# Mutating a nanobody against a Streptomyces MazG-like protein

The target was a MazG-like family protein from an unclassified Streptomyces, possibly a single domain of it.

Target sequence: MDNVWKTIGALAARFDEHDRERGVEPQESMTLQILKIGEEFGEAAQAVIGAKGTNPRKGHSHTWSDVESEVADVIVTAMVALARMRPDAPAFFAEHLREKSERFL

The site was mostly helical and rich in acidic side chains, with nonpolar patches and a few loop residues.

Starting nanobody: EVQLVESGGGLVQPGGSLRLSCAASGFPFDYYRMSWVRQAPGKGLEWIGRIKDTGGTRYNPSLKSLVTISRDNSKNTLYLQMNSLRAEDTATYYCARGGFFGFGDLEGLDIWGQGTTVTVSS

This is the structural model for those sequences.
Amino acid sequence: MDNVWKTIGALAARFDEHDRERGVEPQESMTLQILKIGEEFGEAAQAVIGAKGTNPRKGHSHTWSDVESEVADVIVTAMVALARMRPDAPAFFAEHLREKSERFL
Amino acid sequence: EVQLVESGGGLVQPGGSLRLSCAASGFPFDYYRMSWVRQAPGKGLEWIGRIKDTGGTRYNPSLKSLVTISRDNSKNTLYLQMNSLRAEDTATYYCARGGFFGFGDLEGLDIWGQGTTVTVSS
């Protein structure tokens, strides 16, 4: 898990650098990052619809492998968002997960 | 000003290849899904495909063997590579920016370029 968060941190730093170079205001950067989570969720929903073939005009446009990939993109995007919000994102997330697991496990 | 400007269109012989470019400005290109759409003379819009900010692509199944979409986020540029072109590929080709909640092939395309014309003719 630490290796994953190191990679996520590097991605987060890359986005911060690109936004700084382009003059994107920090509040706009955060807004765009949160909207990307929503966009990835929409891609996952589209993939499920396509894999099940429930859109009568399109049929089976996606596979379940596509669904898995889109879910992974949701996870990556959310982790990047958290890492951009806090330098201690790994510890913060681990504590958050621990608190949640006490309620349900 | 938010702009998309396509280039690289022109006359090409059947069987030929062509690469179109789309230069983006005025918005943080890295964050957006981008699409290519075409319109043959007298016809409706035909979605070609889209590329995610991270490079993941999806294509119109009827065009999948013909086209490749790529992007260079460092240059704010979207590309469409077309191969084995046929007369029916004659069209105006548009790049378009995907809004964050557009989930259909042509849905949620909120900013469009002016288009570049490709003519495939002997």

Numbering is sequential along each chain, without an antibody scheme. Nothing here was measured; every structure and outcome is a prediction.

In the starting model, the binder's CDR1 placed Tyr31 against target Leu32 and Lys36, with hydrogen bonds to Asp19 and Arg84. Binder Arg33, Arg50, Lys52 and Arg58 formed salt bridges with the target's acids. From CDR3, Phe100, Phe101 and Phe103 lay along the target helix between Leu32 and Gln46.

## Mutant 1: Y31F/G99L

Y31F/G99L was a poorer predicted binder than the start. Phenylalanine lacks the hydroxyl that Tyr31 offered to target Asp19 and Arg84, while leucine added bulk where CDR3 Gly99 had only grazed target Glu39. The mutant could not be placed reliably, so its contacts were unknown.

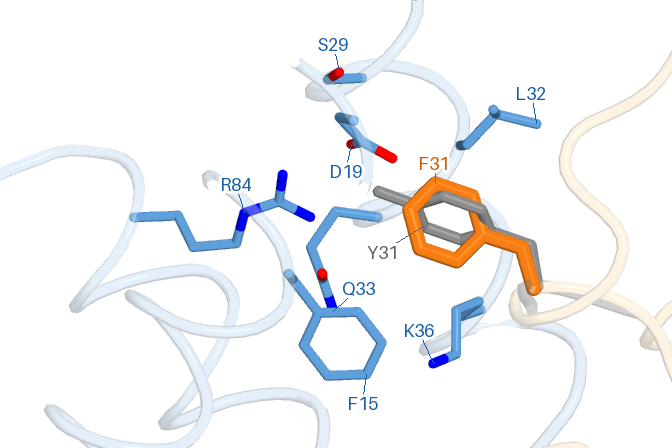
Y31F overlaid on the earlier pose, with the old side chain gray, the new one orange and target residues, including Asp19 and Arg84, blue. Throughout, dashed lines are the polar contacts of just the one model drawn; the description keeps to bonds found in a majority of the models.

## Mutant 2: Y31H/D105L

Y31H/D105L was expected to hurt binding. Histidine can form hydrogen bonds but has less reach than tyrosine, and leucine cannot replace the salt bridge from CDR3 Asp105 to target Lys58. No dependable complex emerged, and either loss might have mattered.

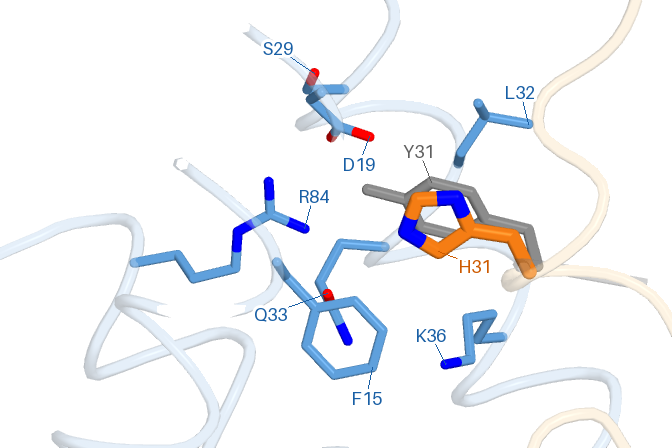
Y31H overlaid on the earlier pose near target Asp19, Lys36 and Arg84.

## Mutant 3: D53Y/F100R

D53Y/F100R left predicted binding about the same and was not kept. In CDR2, Asp53 had paired with target Lys36 while sitting near the like charge of Glu40. Tyr53 instead packed against target Phe15, Lys36 and Thr77, hydrogen-bonding to the last.

Binder Phe100 had covered target Leu32, Leu35, Lys36 and Glu39; Arg100 retained Leu35 and Glu39 and formed a salt bridge with the latter. Binder Asn76 also gained a hydrogen bond to target Arg22. Gains and losses apparently balanced.

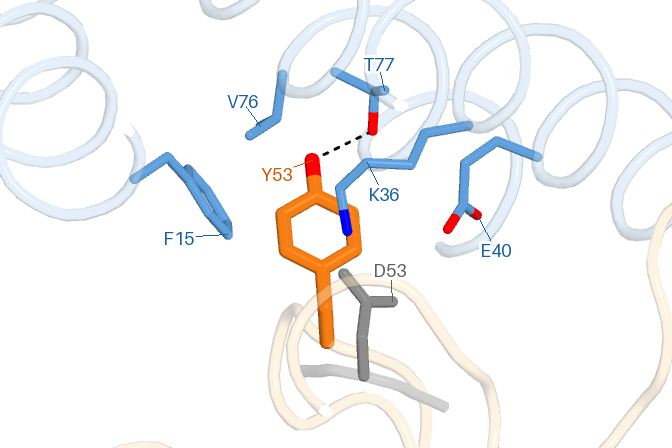
D53Y with target Phe15, Lys36, Glu40 and Thr77.

## Mutant 4: Y31H/Y32F/G99L/D105V

Y31H/Y32F/G99L/D105V gave a poorer predicted binder. Binder Tyr32 and Gly99 had only brushed the target, whereas Tyr31 supplied hydrogen bonds and Asp105 a salt bridge. Disturbing those polar contacts was a plausible cause, but there was no trustworthy pose to examine.

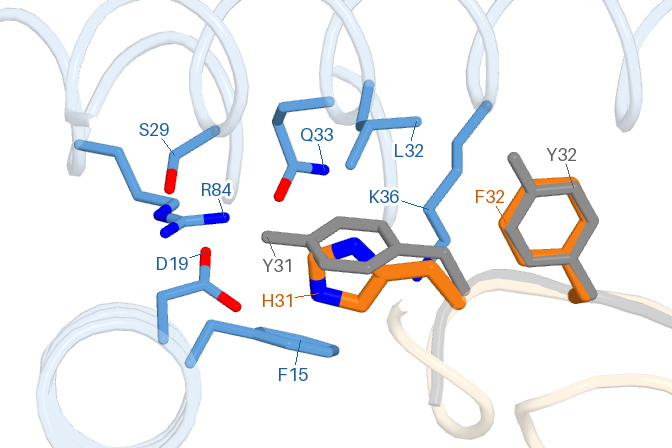
Y31H/Y32F superposed on the earlier pose beside target Asp19, Leu32 and Arg84.

## Mutant 5: Y31H/G99P/F101P/D105L

The combination Y31H/G99P/F101P/D105L was expected to hurt. Besides altering binder Tyr31 and Asp105, it removed the Phe101 ring that rested on target Leu35 and Gly38. The prolines may also have restricted the shape of CDR3, although the binding arrangement remained unresolved.

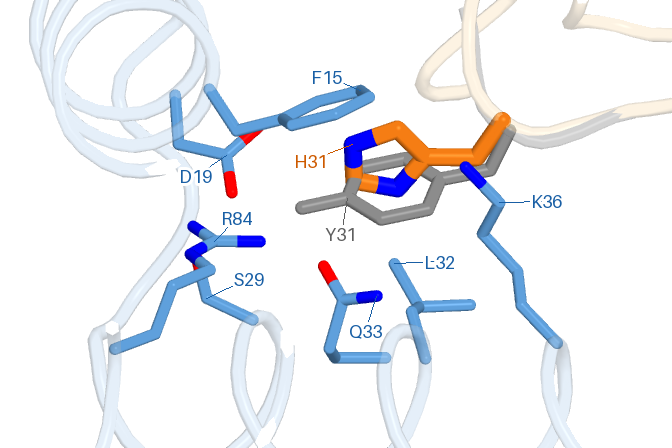
Y31H laid onto the earlier pose among target Asp19, Leu32 and Arg84.

## Mutant 6: F100R

On its own, F100R made the starting nanobody a poorer predicted binder. It yielded no reliable pose, suggesting that this design depended on the ring's packing against target Leu32, Leu35, Lys36 and Glu39. The same arginine had been tolerated alongside D53Y, which may have compensated.

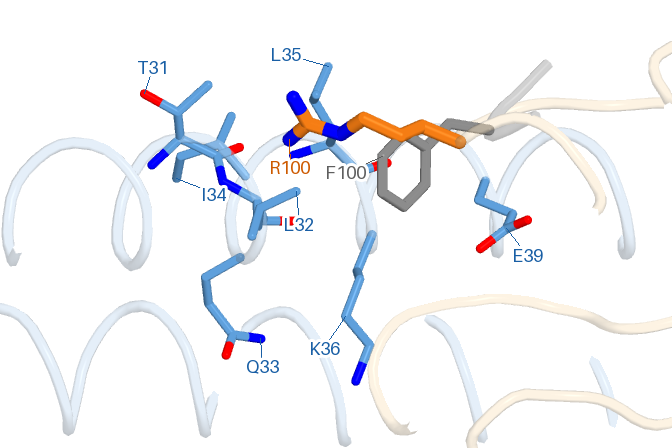
F100R overlaid on the earlier pose by target Leu32, Leu35 and Glu39.

## Mutant 7: Y31F

Y31F alone was expected to hurt binding. The ring remained and only the hydroxyl was removed, yet the nanobody could no longer be positioned with confidence. This was the clearest sign that the hydrogen bonds to target Asp19 and Arg84 helped anchor the modelled complex.

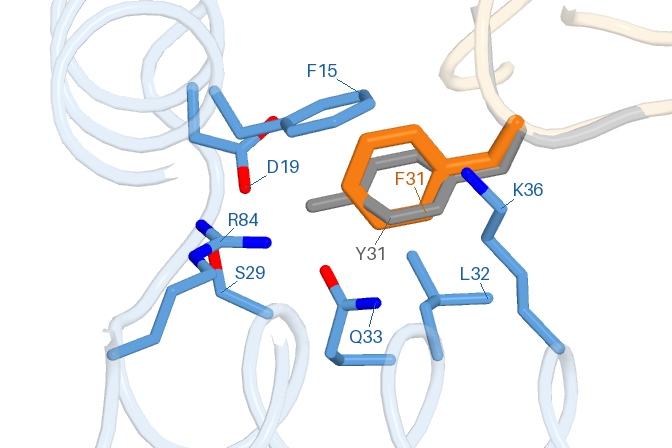
Y31F superposed on the earlier pose with target Asp19, Lys36 and Arg84.

## Mutant 8: Y31T/F101W

With Y31T/F101W, the nanobody was a poorer predicted binder. Threonine has a hydroxyl but is probably too short to reach Tyr31's partners on the target. Tryptophan enlarged the ring next to target Gly38, but without a credible pose or a separate test, its effect was unclear.

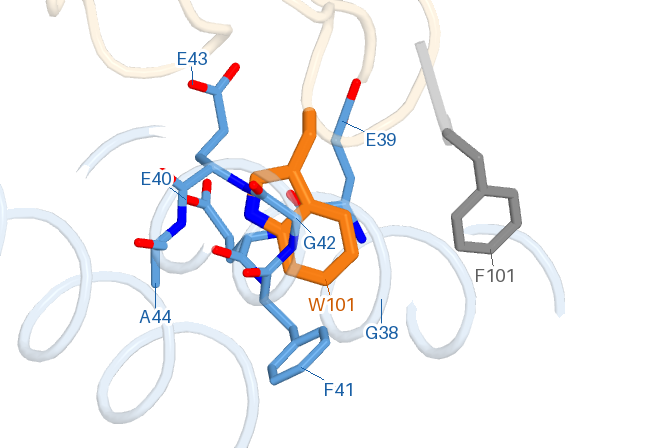
F101W overlaid on the earlier pose along target Gly38, Glu39 and Gly42.

## Mutant 9: Y31H/D105V

Predicted binding was poorer for Y31H/D105V. The pair shortened the side chain facing target Asp19 and Arg84 and removed the charge facing target Lys58. As with leucine at binder position 105, no convincing complex resulted.

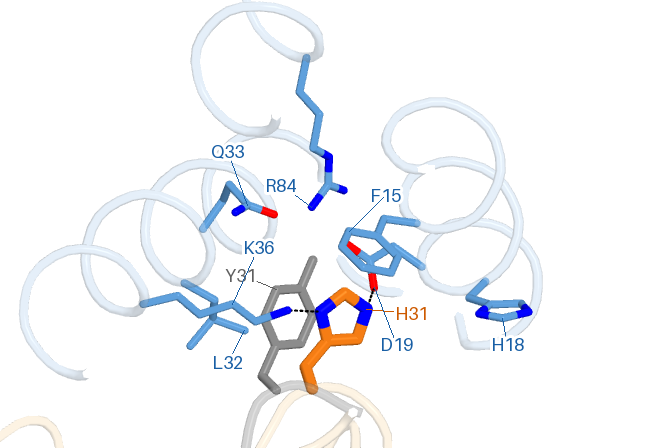
Y31H with target His18, Asp19 and Arg84.

## Mutant 10: R50K/R58L/G98D/F101E

R50K/R58L/G98D/F101E was expected to hurt, leaving the start as the best design so far. Binder Arg50 had paired with target Glu43, and Arg58 had engaged Ser61, His62 and Asp66. The mutations removed a positive charge and the Phe101 ring while adding acids to CDR3. Repulsion from the acidic site was a reasonable inference, though the new contacts could not be established.

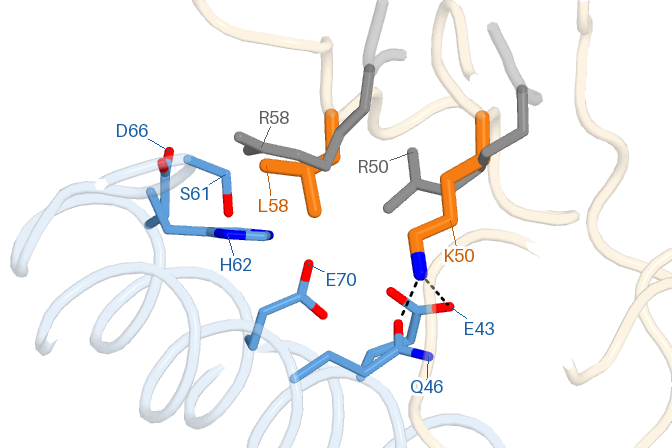
R50K/R58L near target Glu43, His62, Asp66 and Glu70.

## Mutant 11: P28L/D30L

P28L/D30L was a better predicted binder and became the best design so far. In CDR1, Pro28 had touched target Leu32, and Asp30 had formed a salt bridge with Arg22. Now Leu28 lay against target His18 and Val24, and Leu30 against Phe15 and His18. Binder Tyr31 also gained contact with Phe15.

Covering these rings and nonpolar surfaces seemed to outweigh losing the salt bridge, Phe100's packing on target Glu39 and Phe103's backbone hydrogen bond to target Gln46. Neither leucine was tested alone.

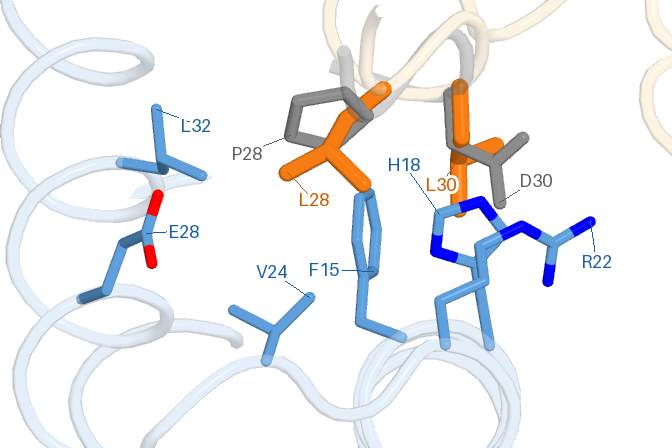
P28L/D30L with target Phe15, His18, Arg22 and Val24.

## Mutant 12: T54L

Adding T54L was expected to help, and it was carried forward. Thr54 in CDR2 had made no consistent contact, whereas Leu54 reached target Phe15, probably extending the nonpolar cover provided by CDR1. In CDR3, Phe101 gained packing against target Glu39, and Phe103 against Gln46.

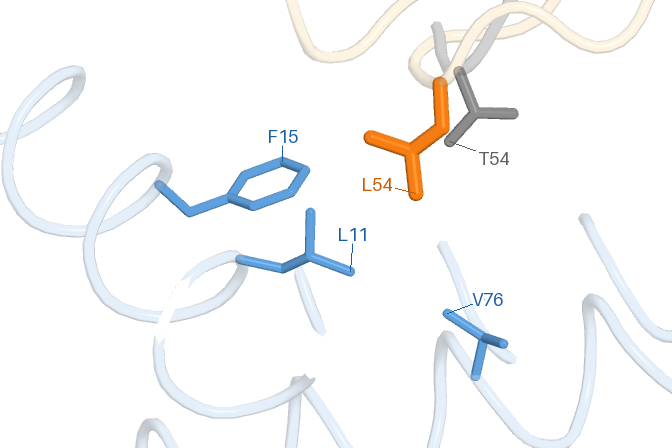
T54L beside target Leu11, Phe15 and Val76.

## Mutant 13: Y31M/D53W/F101Y/G104Y

Y31M/D53W/F101Y/G104Y was a far poorer predicted binder than the best design so far. Met31 still touched target Leu32 and Lys36 but lost the hydrogen bonds to Asp19 and Arg84, along with packing on Phe15 and His18. Trp53 traded the salt bridge with target Lys36 for packing on Phe15, Lys36 and Thr77.

In CDR3, Tyr101 lost the contacts that phenylalanine had made, while Tyr104 settled against target Gln46. The added packing apparently could not offset the losses.

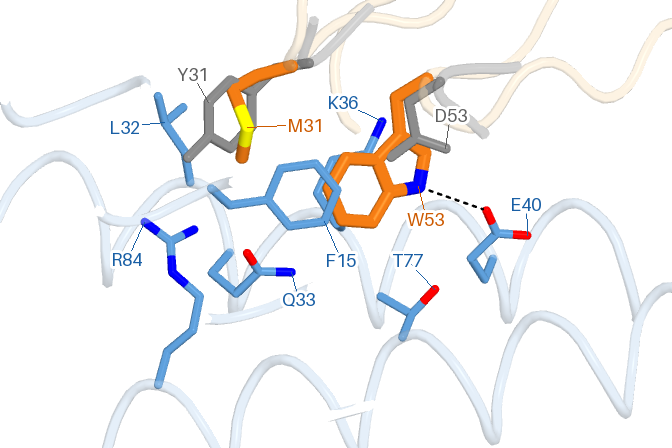
Y31M/D53W among target Phe15, Lys36, Thr77 and Arg84.

## Mutant 14: Y31A/F100Y

Y31A/F100Y was expected to hurt greatly. Alanine removed both the ring and the hydroxyl of binder Tyr31, and Tyr100 added a polar group where phenylalanine had met target Leu32 and Leu35. No reliable pose remained. The Y31F result made position 31 the likelier cause, although F100Y was not isolated.

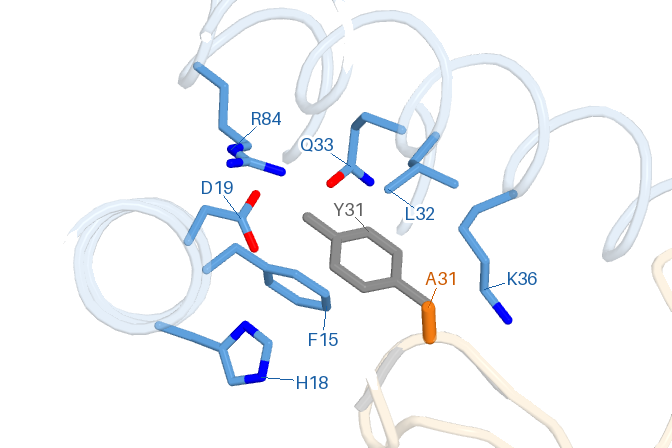
Y31A overlaid on the earlier pose near target Phe15, Asp19 and Arg84.

## Mutant 15: F100R

On the design carrying P28L/D30L/T54L, F100R made little predicted difference and was not retained. Arg100 exchanged packing on target Leu32, Leu35 and Lys36 for packing and a salt bridge at Glu39. The same mutation had hurt the start, so the added leucines may have made the ring less necessary.

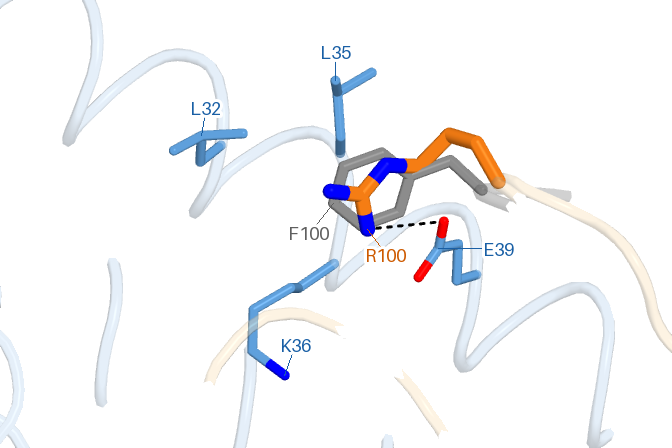
F100R with target Leu32, Leu35, Lys36 and Glu39.

## Mutant 16: G56S

Predicted binding was essentially unchanged by G56S, which was left out. The new CDR2 serine only skimmed target Asp73, where glycine had made no lasting contact, and binder Arg58 lost its hydrogen bond to target His62. Neither change appeared to matter much.

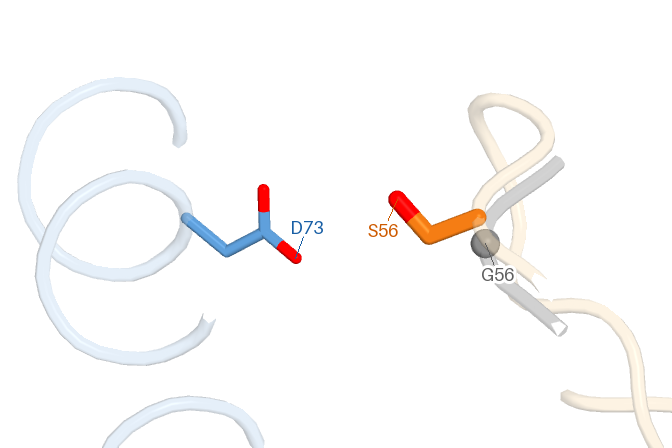
G56S beside target Asp73.

## Mutant 17: R58H/G98R/F100R/E107G

R58H/G98R/F100R/E107G gave a better predicted binder and was kept. His58 preserved arginine's contacts with target His62 and the Ser61 backbone but lost the Asp66 salt bridge. Arg100 replaced the ring's packing with a salt bridge to target Glu39 and a hydrogen bond to the Leu32 backbone.

Binder positions 98 and 107 had no stable target contact before or after, and F100R alone had been neutral here, so contacts did not fully explain the gain. A more positive CDR3 may have suited the acidic surface, but no single mutation could be credited.

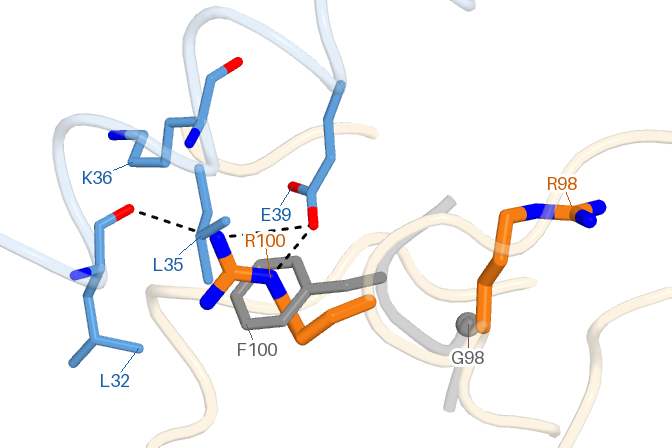
G98R/F100R with target Leu32, Leu35, Lys36 and Glu39.

## The final design

The best design overall carried P28L/D30L/T54L/R58H/G98R/F100R/E107G. It was a far better predicted binder than the start, with moderate confidence in its modelled interface.

Final sequence: EVQLVESGGGLVQPGGSLRLSCAASGFLFLYYRMSWVRQAPGKGLEWIGRIKDLGGTHYNPSLKSLVTISRDNSKNTLYLQMNSLRAEDTATYYCARRGRFGFGDLGGLDIWGQGTTVTVSS

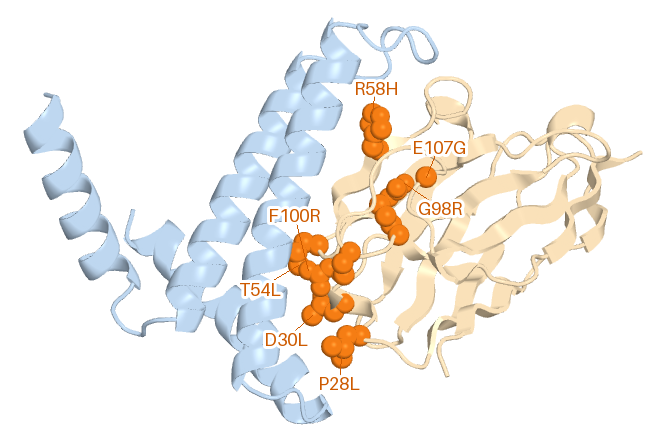
The final complex, with the target pale blue, the binder pale orange and side chains that differ from the start as orange spheres.

## What this target wants from a binder

The predictions favored tyrosine at binder position 31, combining ring packing with hydrogen bonds to target Asp19 and Arg84. They also favored leucines at binder positions 28, 30 and 54, covering the target patch around Phe15, His18 and Val24.

Basic side chains met the target's acids: binder Arg33, Arg50, Lys52 and Arg100 together engaged Glu39, Glu40, Glu43, Glu70 and Asp73. Position 100 accepted phenylalanine or arginine once the leucines were present, and either arginine or histidine at 58 could hydrogen-bond to the target loop at Ser61 and His62. Binder Phe101 and Phe103 supplied packing near target Gly38 and Gly42, while Asp53 and Asp105 paired with target Lys36 and Lys58, though none of these four was tested alone.

The predictions argued most clearly against replacing Tyr31, even with phenylalanine. More tentatively, since these mutations came only in combinations, they disfavored replacing Phe101 or adding acids to CDR3.